Q: The target is a glyoxalase/fosfomycin resistance/dioxygenase domain-containing protein from Gammaproteobacteria.

Target sequence: MYIQPYLFFNGTCEEAVTFYAKALGGKVVMLSRFKDAPTPPPSSDPDGGPQATPEQIKENDNRVMHARVEVHGQVIMASDCPSHFTYEGIHGCSIALGFDDVATGEKAFNQLAEGGQVGMPFGETFWSERFGMVVDRFGVSWMVNAGKPKAVPEGG

Starting minibinder: GRPSLEELAARAREAAEKFPESSEYRRYLERLLELIENGELRRAEERAEAASYYFAMVLAMVKDLTPRLRRRIAEAQSLSAAIHEELERQRAQ

Computed backbone of the complex, before any changes:
């Protein structure tokens, strides 16, 4: 049994997964692009239904159909929304990271925060030696815990 | 039993041919089949995974698919997933 996040982007997937590999000390282990097959010539076919126009296919060429980032034996999957679909962004979720080492967690938080929006500065809380919240420059929300958990106060 | 990679590939070719030649769905199946035909099985495994997730995303998120197109994409998704599983199984042996 495993749980793996799948992230959707709007043309920035390769940049994002490269960024996460660097920020989290991982590697992009697989990346497949839409252009990995020859583009067929346009044709009209009334039974074909809705599909990308030739301009949208060309726009999609460098977009990522599927990618995997391996981070300490764990996997983040990602892809780009094709240009002929409506992209609605990433909402209502956050990826929580835990680091035993505070210095390593701080580096990860600071790198994820580059070009993003810090929601909660990386600092001590009543439950954690260091905790912070950030939405990165690609729109992904992160929570970062580092160090030993603290005892939770009663009646809290 | 379990269909062979060759049988799955034949079914996927038939599924691809139901789409127009300009179809992105046909294009993605044909690339997978090309990799299998060329013996590039590690790349085929990765492409099968990618195509399976892509087809599943289209089925889940695109509201205005005609019933005919939806059935064709569902078949493509099922075959891509089966090919991925078979290639993964062969690699693990």
């Amino acid at each position: 049994m495993y749980i793996q996040p799948y992230l959707f982007f709007n043309g920035t997937c390769e940049e994002a997964v490269t960024f996460y590999a660097k920020a989290l000390g991982g590697k992009v282990v697989m990346l497949s692009r839409f252009k990995d097959a020859p583009t067929p010539p346009p044709s009209s076919d009334p039974d074909g239904g809705p599909q990308a126009t030739p301009e949208q296919i060309k726009e999609n060429d460098n977009r990522v159909m599927h990618a995997r980032v391996e981070v300490h034996g764990q996997v983040i999957m990602a892809s780009d929304c094709p240009s002929h679909f409506t992209y609605e962004g990433i909402h209502g979720c956050s990826i929580a990271l835990g680091f035993d080492d505070v210095a390593t967690g701080e580096k990860a938080f600071n790198q994820l925060a580059e070009g993003g929006q810090v929601g909660m500065p990386f600092g001590e809380t009543f439950w954690s030696e260091r905790f912070g919240m950030v939405v990165d420059r690609f729109g992904v929300s992160w929570m970062v815990n580092a160090g030993k958990p603290k005892a939770v106060p009663e009646g809290g | 039993g379990r269909p062979s990679l060759e049988e799955l590939a034949a079914r996927a070719r038939e599924a691809a041919e139901k789409f127009p030649e300009s179809s992105e769905y046909r294009r993605y199946l044909e690339r997978l089949l090309e990799l299998i035909e060329n013996g590039e099985l590690r790349r085929a495994e990765e492409r099968a995974e990618a195509a399976s997730y892509y087809f599943a995303m289209v089925l889940a998120m695109v509201k205005d698919l005609t019933p005919r197109l939806r059935r064709r994409i569902a078949e493509a998704q099922s075959l891509s997933a089966a090919i991925h599983e078979e290639l993964e199984r062969q690699r693990a042996q």

A: Every structure and outcome here is a computed prediction, untested by experiment.

Q: What does Y54S, in the binder's third helix, do?

A: The design ranks far worse than the start. The tyrosine ring lies against target F34, P82 and F85, and with serine the binder cannot be placed reliably on the target. A small polar side chain probably leaves this hydrophobic patch uncovered. Y54 stays.

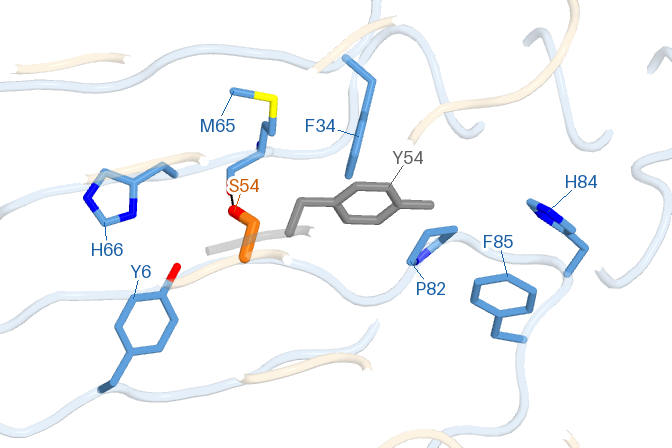
Y54S near target F34, P82 and F85, with the old side chain gray, the new one orange and target residues blue. The close-ups each come from a single predicted structure, whose polar contacts are dashed; the discussion ignores those that don't recur across predictions.

Q: And M57F, a turn along that helix?

A: Predicted affinity is higher, and this design becomes the parent. Methionine touches target F8, P82 and F85, while phenylalanine meets F8, C81 and F85. A rigid aromatic ring plausibly suits the two target phenylalanines better than a flexible chain does.

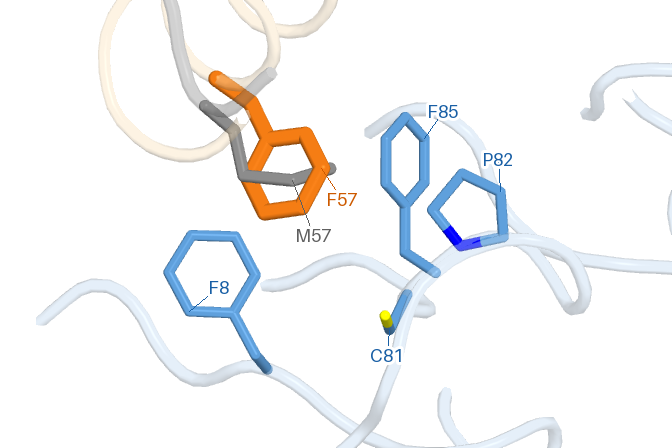
M57F with target F8, C81, P82 and F85.

Q: How does E24P fare in the binder's second helix?

A: It scores below the parent and is dropped. The glutamate's hydrogen bond to target H84 gives way to a proline contact with target P40. Binder R47 also loses target M65, and binder Y54 loses target P82. In this setting, the new contact apparently fails to repay those losses.

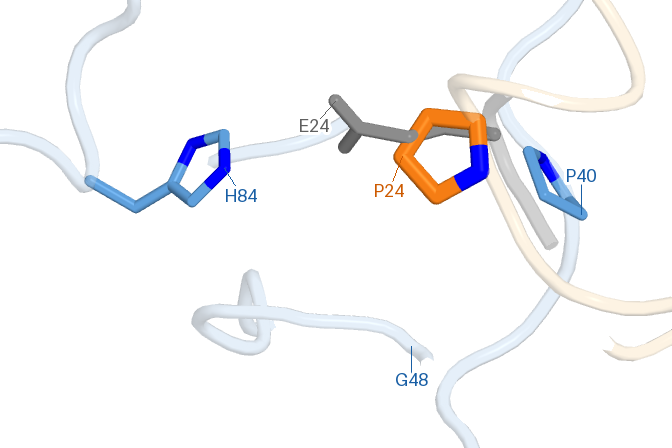
E24P with target P40, G48 and H84.

Q: What about E24S with R31I, both in that helix?

A: Computed binding goes down, so neither is kept. The bond from binder E24 to target H84 disappears, as does the salt bridge from binder R31 to target D36. Neither new side chain finds a lasting partner, and either loss could be responsible.

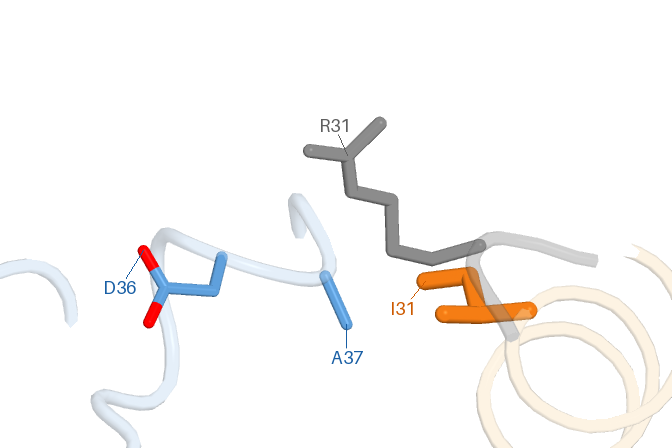
R31I with target D36 and A37.

Q: What comes of R47W and A51I in the third helix, plus R72N in the fourth?

A: This design is superior by the score, and all three carry forward. Binder R47 touches target M65 and hydrogen-bonds to the backbone of target R33; tryptophan instead spreads across target S32, D36, A37 and M65. Binder I51 only grazes M65, as alanine does, and R72N gives up a salt bridge to target D47. The broad indole ring is the likeliest source of the gain, though this design doesn't isolate it.

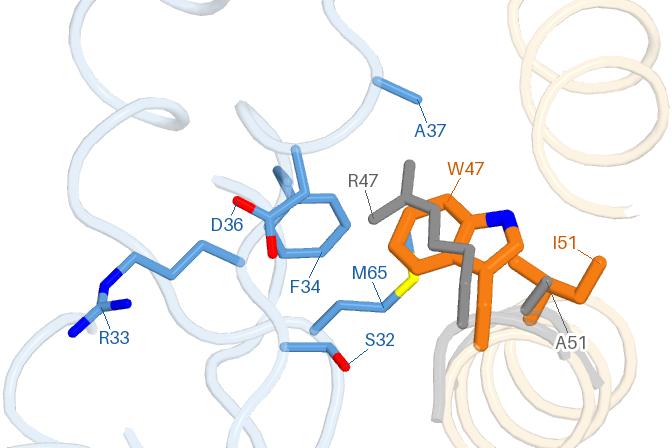
R47W and A51I with target S32, R33, D36, A37 and M65.

Q: Suppose the binder takes W47L and Y53F.

A: It ranks worse, and the parent stands. Leucine holds none of the tryptophan's contacts, whereas phenylalanine keeps the tyrosine's partners, target Y6, H66 and M77. That points to position 47, although a cost from removing the tyrosine hydroxyl can't be excluded.

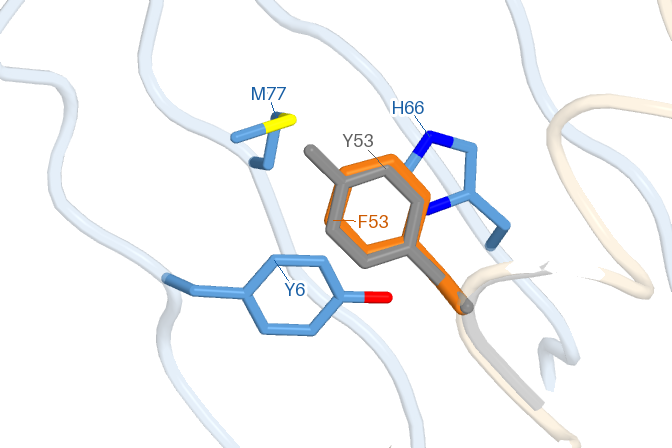
Y53F with target Y6, H66 and M77.

Q: And E21A, F57R and S80M together?

A: The design scores about level with the parent, which is retained. Binder F57 rests against target F8, P82 and F85. Arginine keeps F8 and hydrogen-bonds to target Y6, S79 and the M65 backbone, so polar bonds may compensate for lost ring packing. Before and after, binder loop position 21 only brushes target P40, and position 80, in the fourth helix, has no persistent partner.

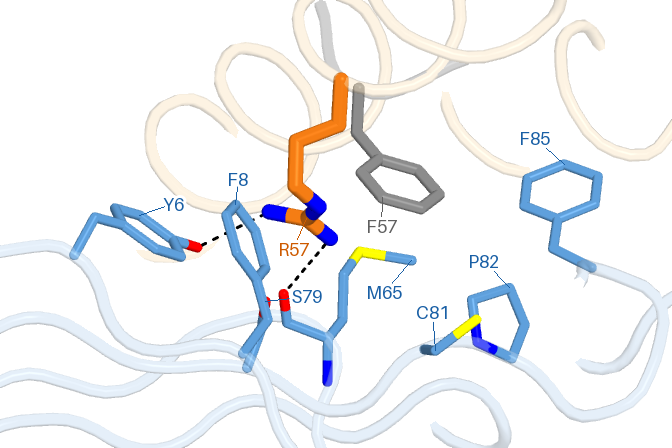
F57R with target Y6, F8, M65, S79, P82 and F85.

Q: What happens with E49L and Y53L in the third helix, and D64I in the following loop?

A: Predicted affinity is lower, and the set is discarded. Binder E49 hydrogen-bonds to target H66 and pairs with the charge of target R68; leucine touches target M30 and H66 but can form neither bond. Y53L keeps target H66 while losing Y6 and M77. Binder position 64 makes no stable contact either way, so the cost probably lies with one or both leucines.

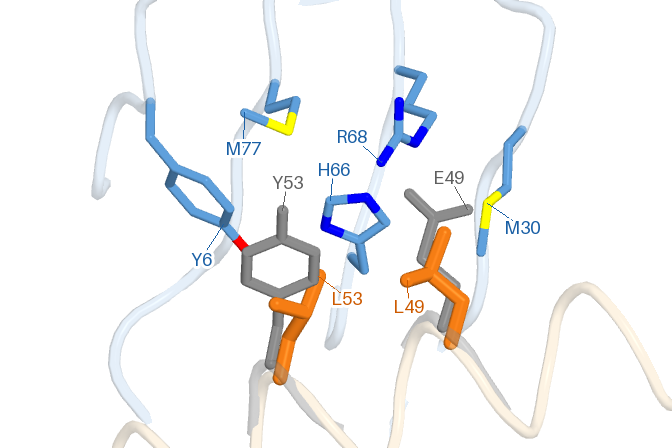
E49L and Y53L with target Y6, M30, H66, R68 and M77.

Q: How about W47V alone?

A: It is inferior by the score, so W47 remains. Valine has no sustained contact with the surface that tryptophan covers, target S32, D36, A37 and M65. This single replacement shows that the tryptophan matters. Taken with the leucine design, it suggests that a hydrophobic side chain also needs reach here.

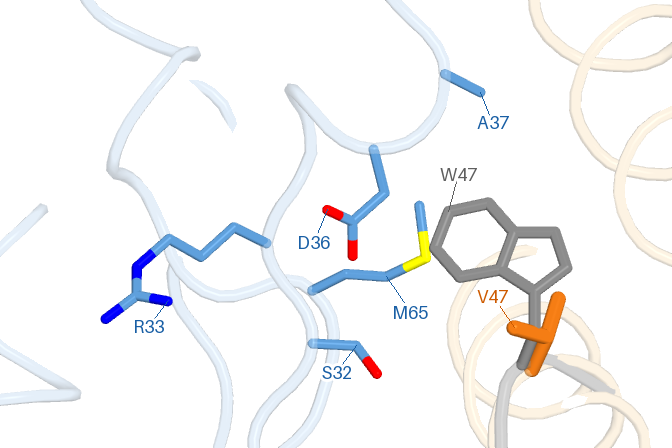
W47V with target S32, D36, A37 and M65.

Q: What does E24P do on the present parent?

A: Computed binding goes up, making this the new parent. Both glutamate and proline touch target T39, but the neighbors change: binder S23 now hydrogen-bonds to the backbone of target G48, and binder Y25 meets target G49. Proline may steady the start of the helix in a useful position. Unlike in the earlier E24P design, the glutamate has no bond to target H84 to lose, which may explain the reversal.

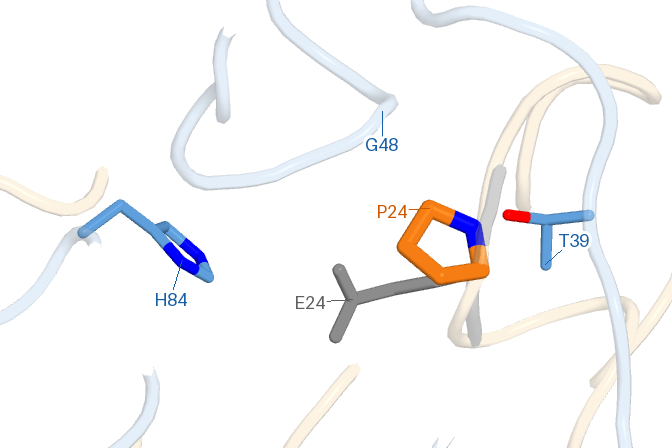
E24P with target T39, G48 and H84.

Q: What of P20R and S23Y in the adjoining binder loop, with R27L in the second helix?

A: The design scores below the parent and is set aside. Binder R20 gains salt bridges to target D45 and D47 but lacks proline's contact with G48. S23Y moves a hydrogen bond from the target's G48 backbone to D45, and R27L trades target A37 for P40. Binder S22, P24 and Y25 all lose contacts, so a disturbed loop fit may outweigh the new charge pairs.

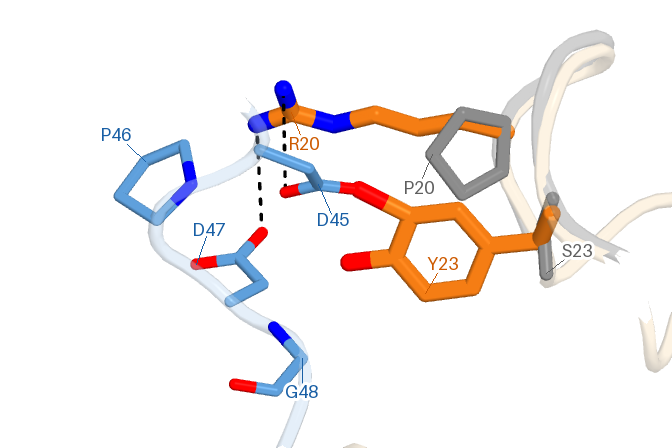
P20R and S23Y with target D45, D47 and G48.

Q: And E49D with A50D?

A: Predicted affinity is far lower, and neither is adopted. The shorter binder D49 keeps the salt bridge to target R68 but loses H66. Binder A50 sits against target M65 and H66; aspartate there touches target M30 and H66 and hydrogen-bonds to S32. Lost reach at 49 and a charge crowded into alanine's place are both plausible causes.

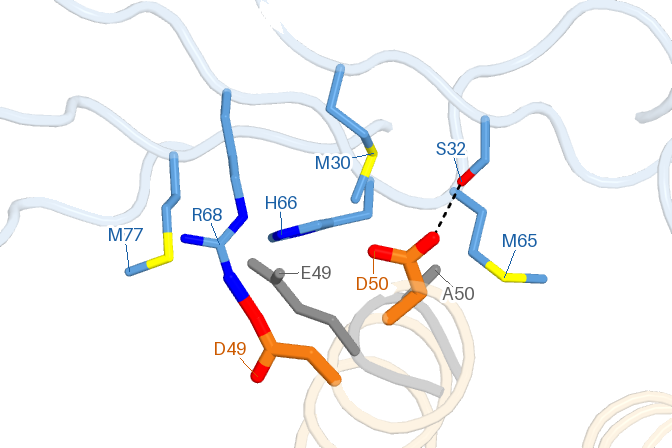
E49D and A50D with target M30, S32, M65, H66 and R68.

Q: What if E49D comes with Y28I and Y53W instead?

A: That ranks far worse too, leaving the parent unchanged. Binder D49 again holds target R68 without H66. In the second helix, binder Y28 leans on target A37 and M65, which isoleucine hardly reaches. Binder W53 retains target Y6, H66 and M77, though its bulk may fit differently. E49D is common to both large drops, which makes it suspect, but neither design isolates it.

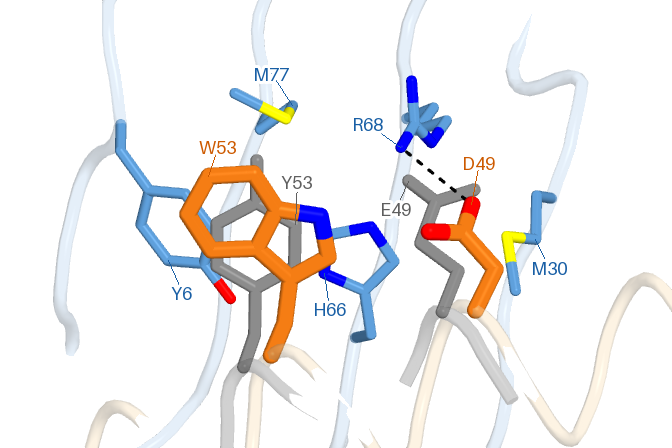
Y53W and E49D with target Y6, H66, R68 and M77.

Q: How do F19M, in a binder loop, and M61K, in the third helix, turn out?

A: The design scores above the parent and takes its place. Binder M61 has no regular partner, while lysine forms a salt bridge with target E88. F19M removes only a faint contact with target D47. Elsewhere, binder P24 and R27 gain target P40, and binder S22 and S23 lose their hydrogen bonds to the target. The new charge pair is a reasonable explanation, but the replacements' effects can't be separated.

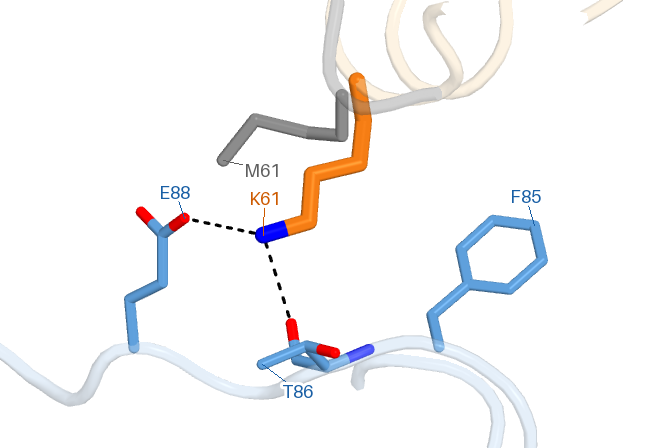
M61K with target F85, T86 and E88.

Q: And R31I by itself?

A: Computed binding goes down, so R31 stays. Both side chains touch target A37, but only arginine can hydrogen-bond to the backbone of target D36. Binder R27 also loses target P40, and binder A50 loses target M65. A polar link to D36 seems valuable, consistent with the earlier design containing R31I.

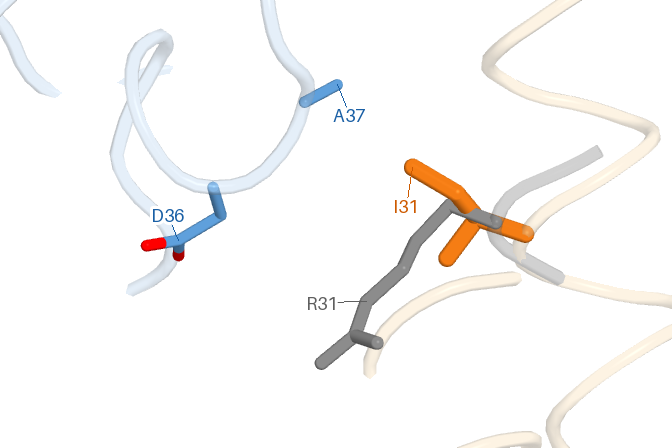
R31I with target D36 and A37.

Q: Which design is best overall?

A: The one carrying F19M, E24P, R47W, A51I, M57F, M61K and R72N. It ranks far better than the start, and its interface is predicted with confidence.

Its sequence: GRPSLEELAARAREAAEKMPESSPYRRYLERLLELIENGELRRAEEWAEAISYYFAFVLAKVKDLTPRLRRNIAEAQSLSAAIHEELERQRAQ

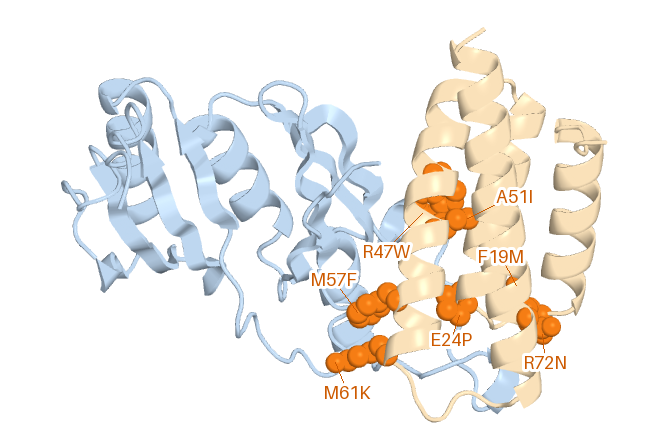
The whole final complex, with the target pale blue, the binder pale orange and side chains that differ from the start as orange spheres.

Q: What does this target want from a binder?

A: The predictions favor an aromatic face on the binder's third helix: W47 across target S32, D36, A37 and M65; Y53 against target Y6, H66 and M77; Y54 against target F34, M65 and P82; and F57 beside target F8 and F85. Position 57 seems adaptable, since a design with arginine there ranks about the same.

Around that face, they favor long polar side chains: binder E49 reaching target H66 and R68, binder R31 bonding to target D36, and probably binder K61 pairing with target E88. Proline at binder position 24 helps in the later setting but hurts in the earlier one.

They argue against shrinking binder Y54 or W47, or putting isoleucine at 31. With less certainty, because the replacements come in groups, they disfavor aspartate or leucine at 49, a charge in place of the small A50, loss of the rings at 28 and 53, and bulky residues at 20 and 23, even when these add salt bridges or hydrogen bonds.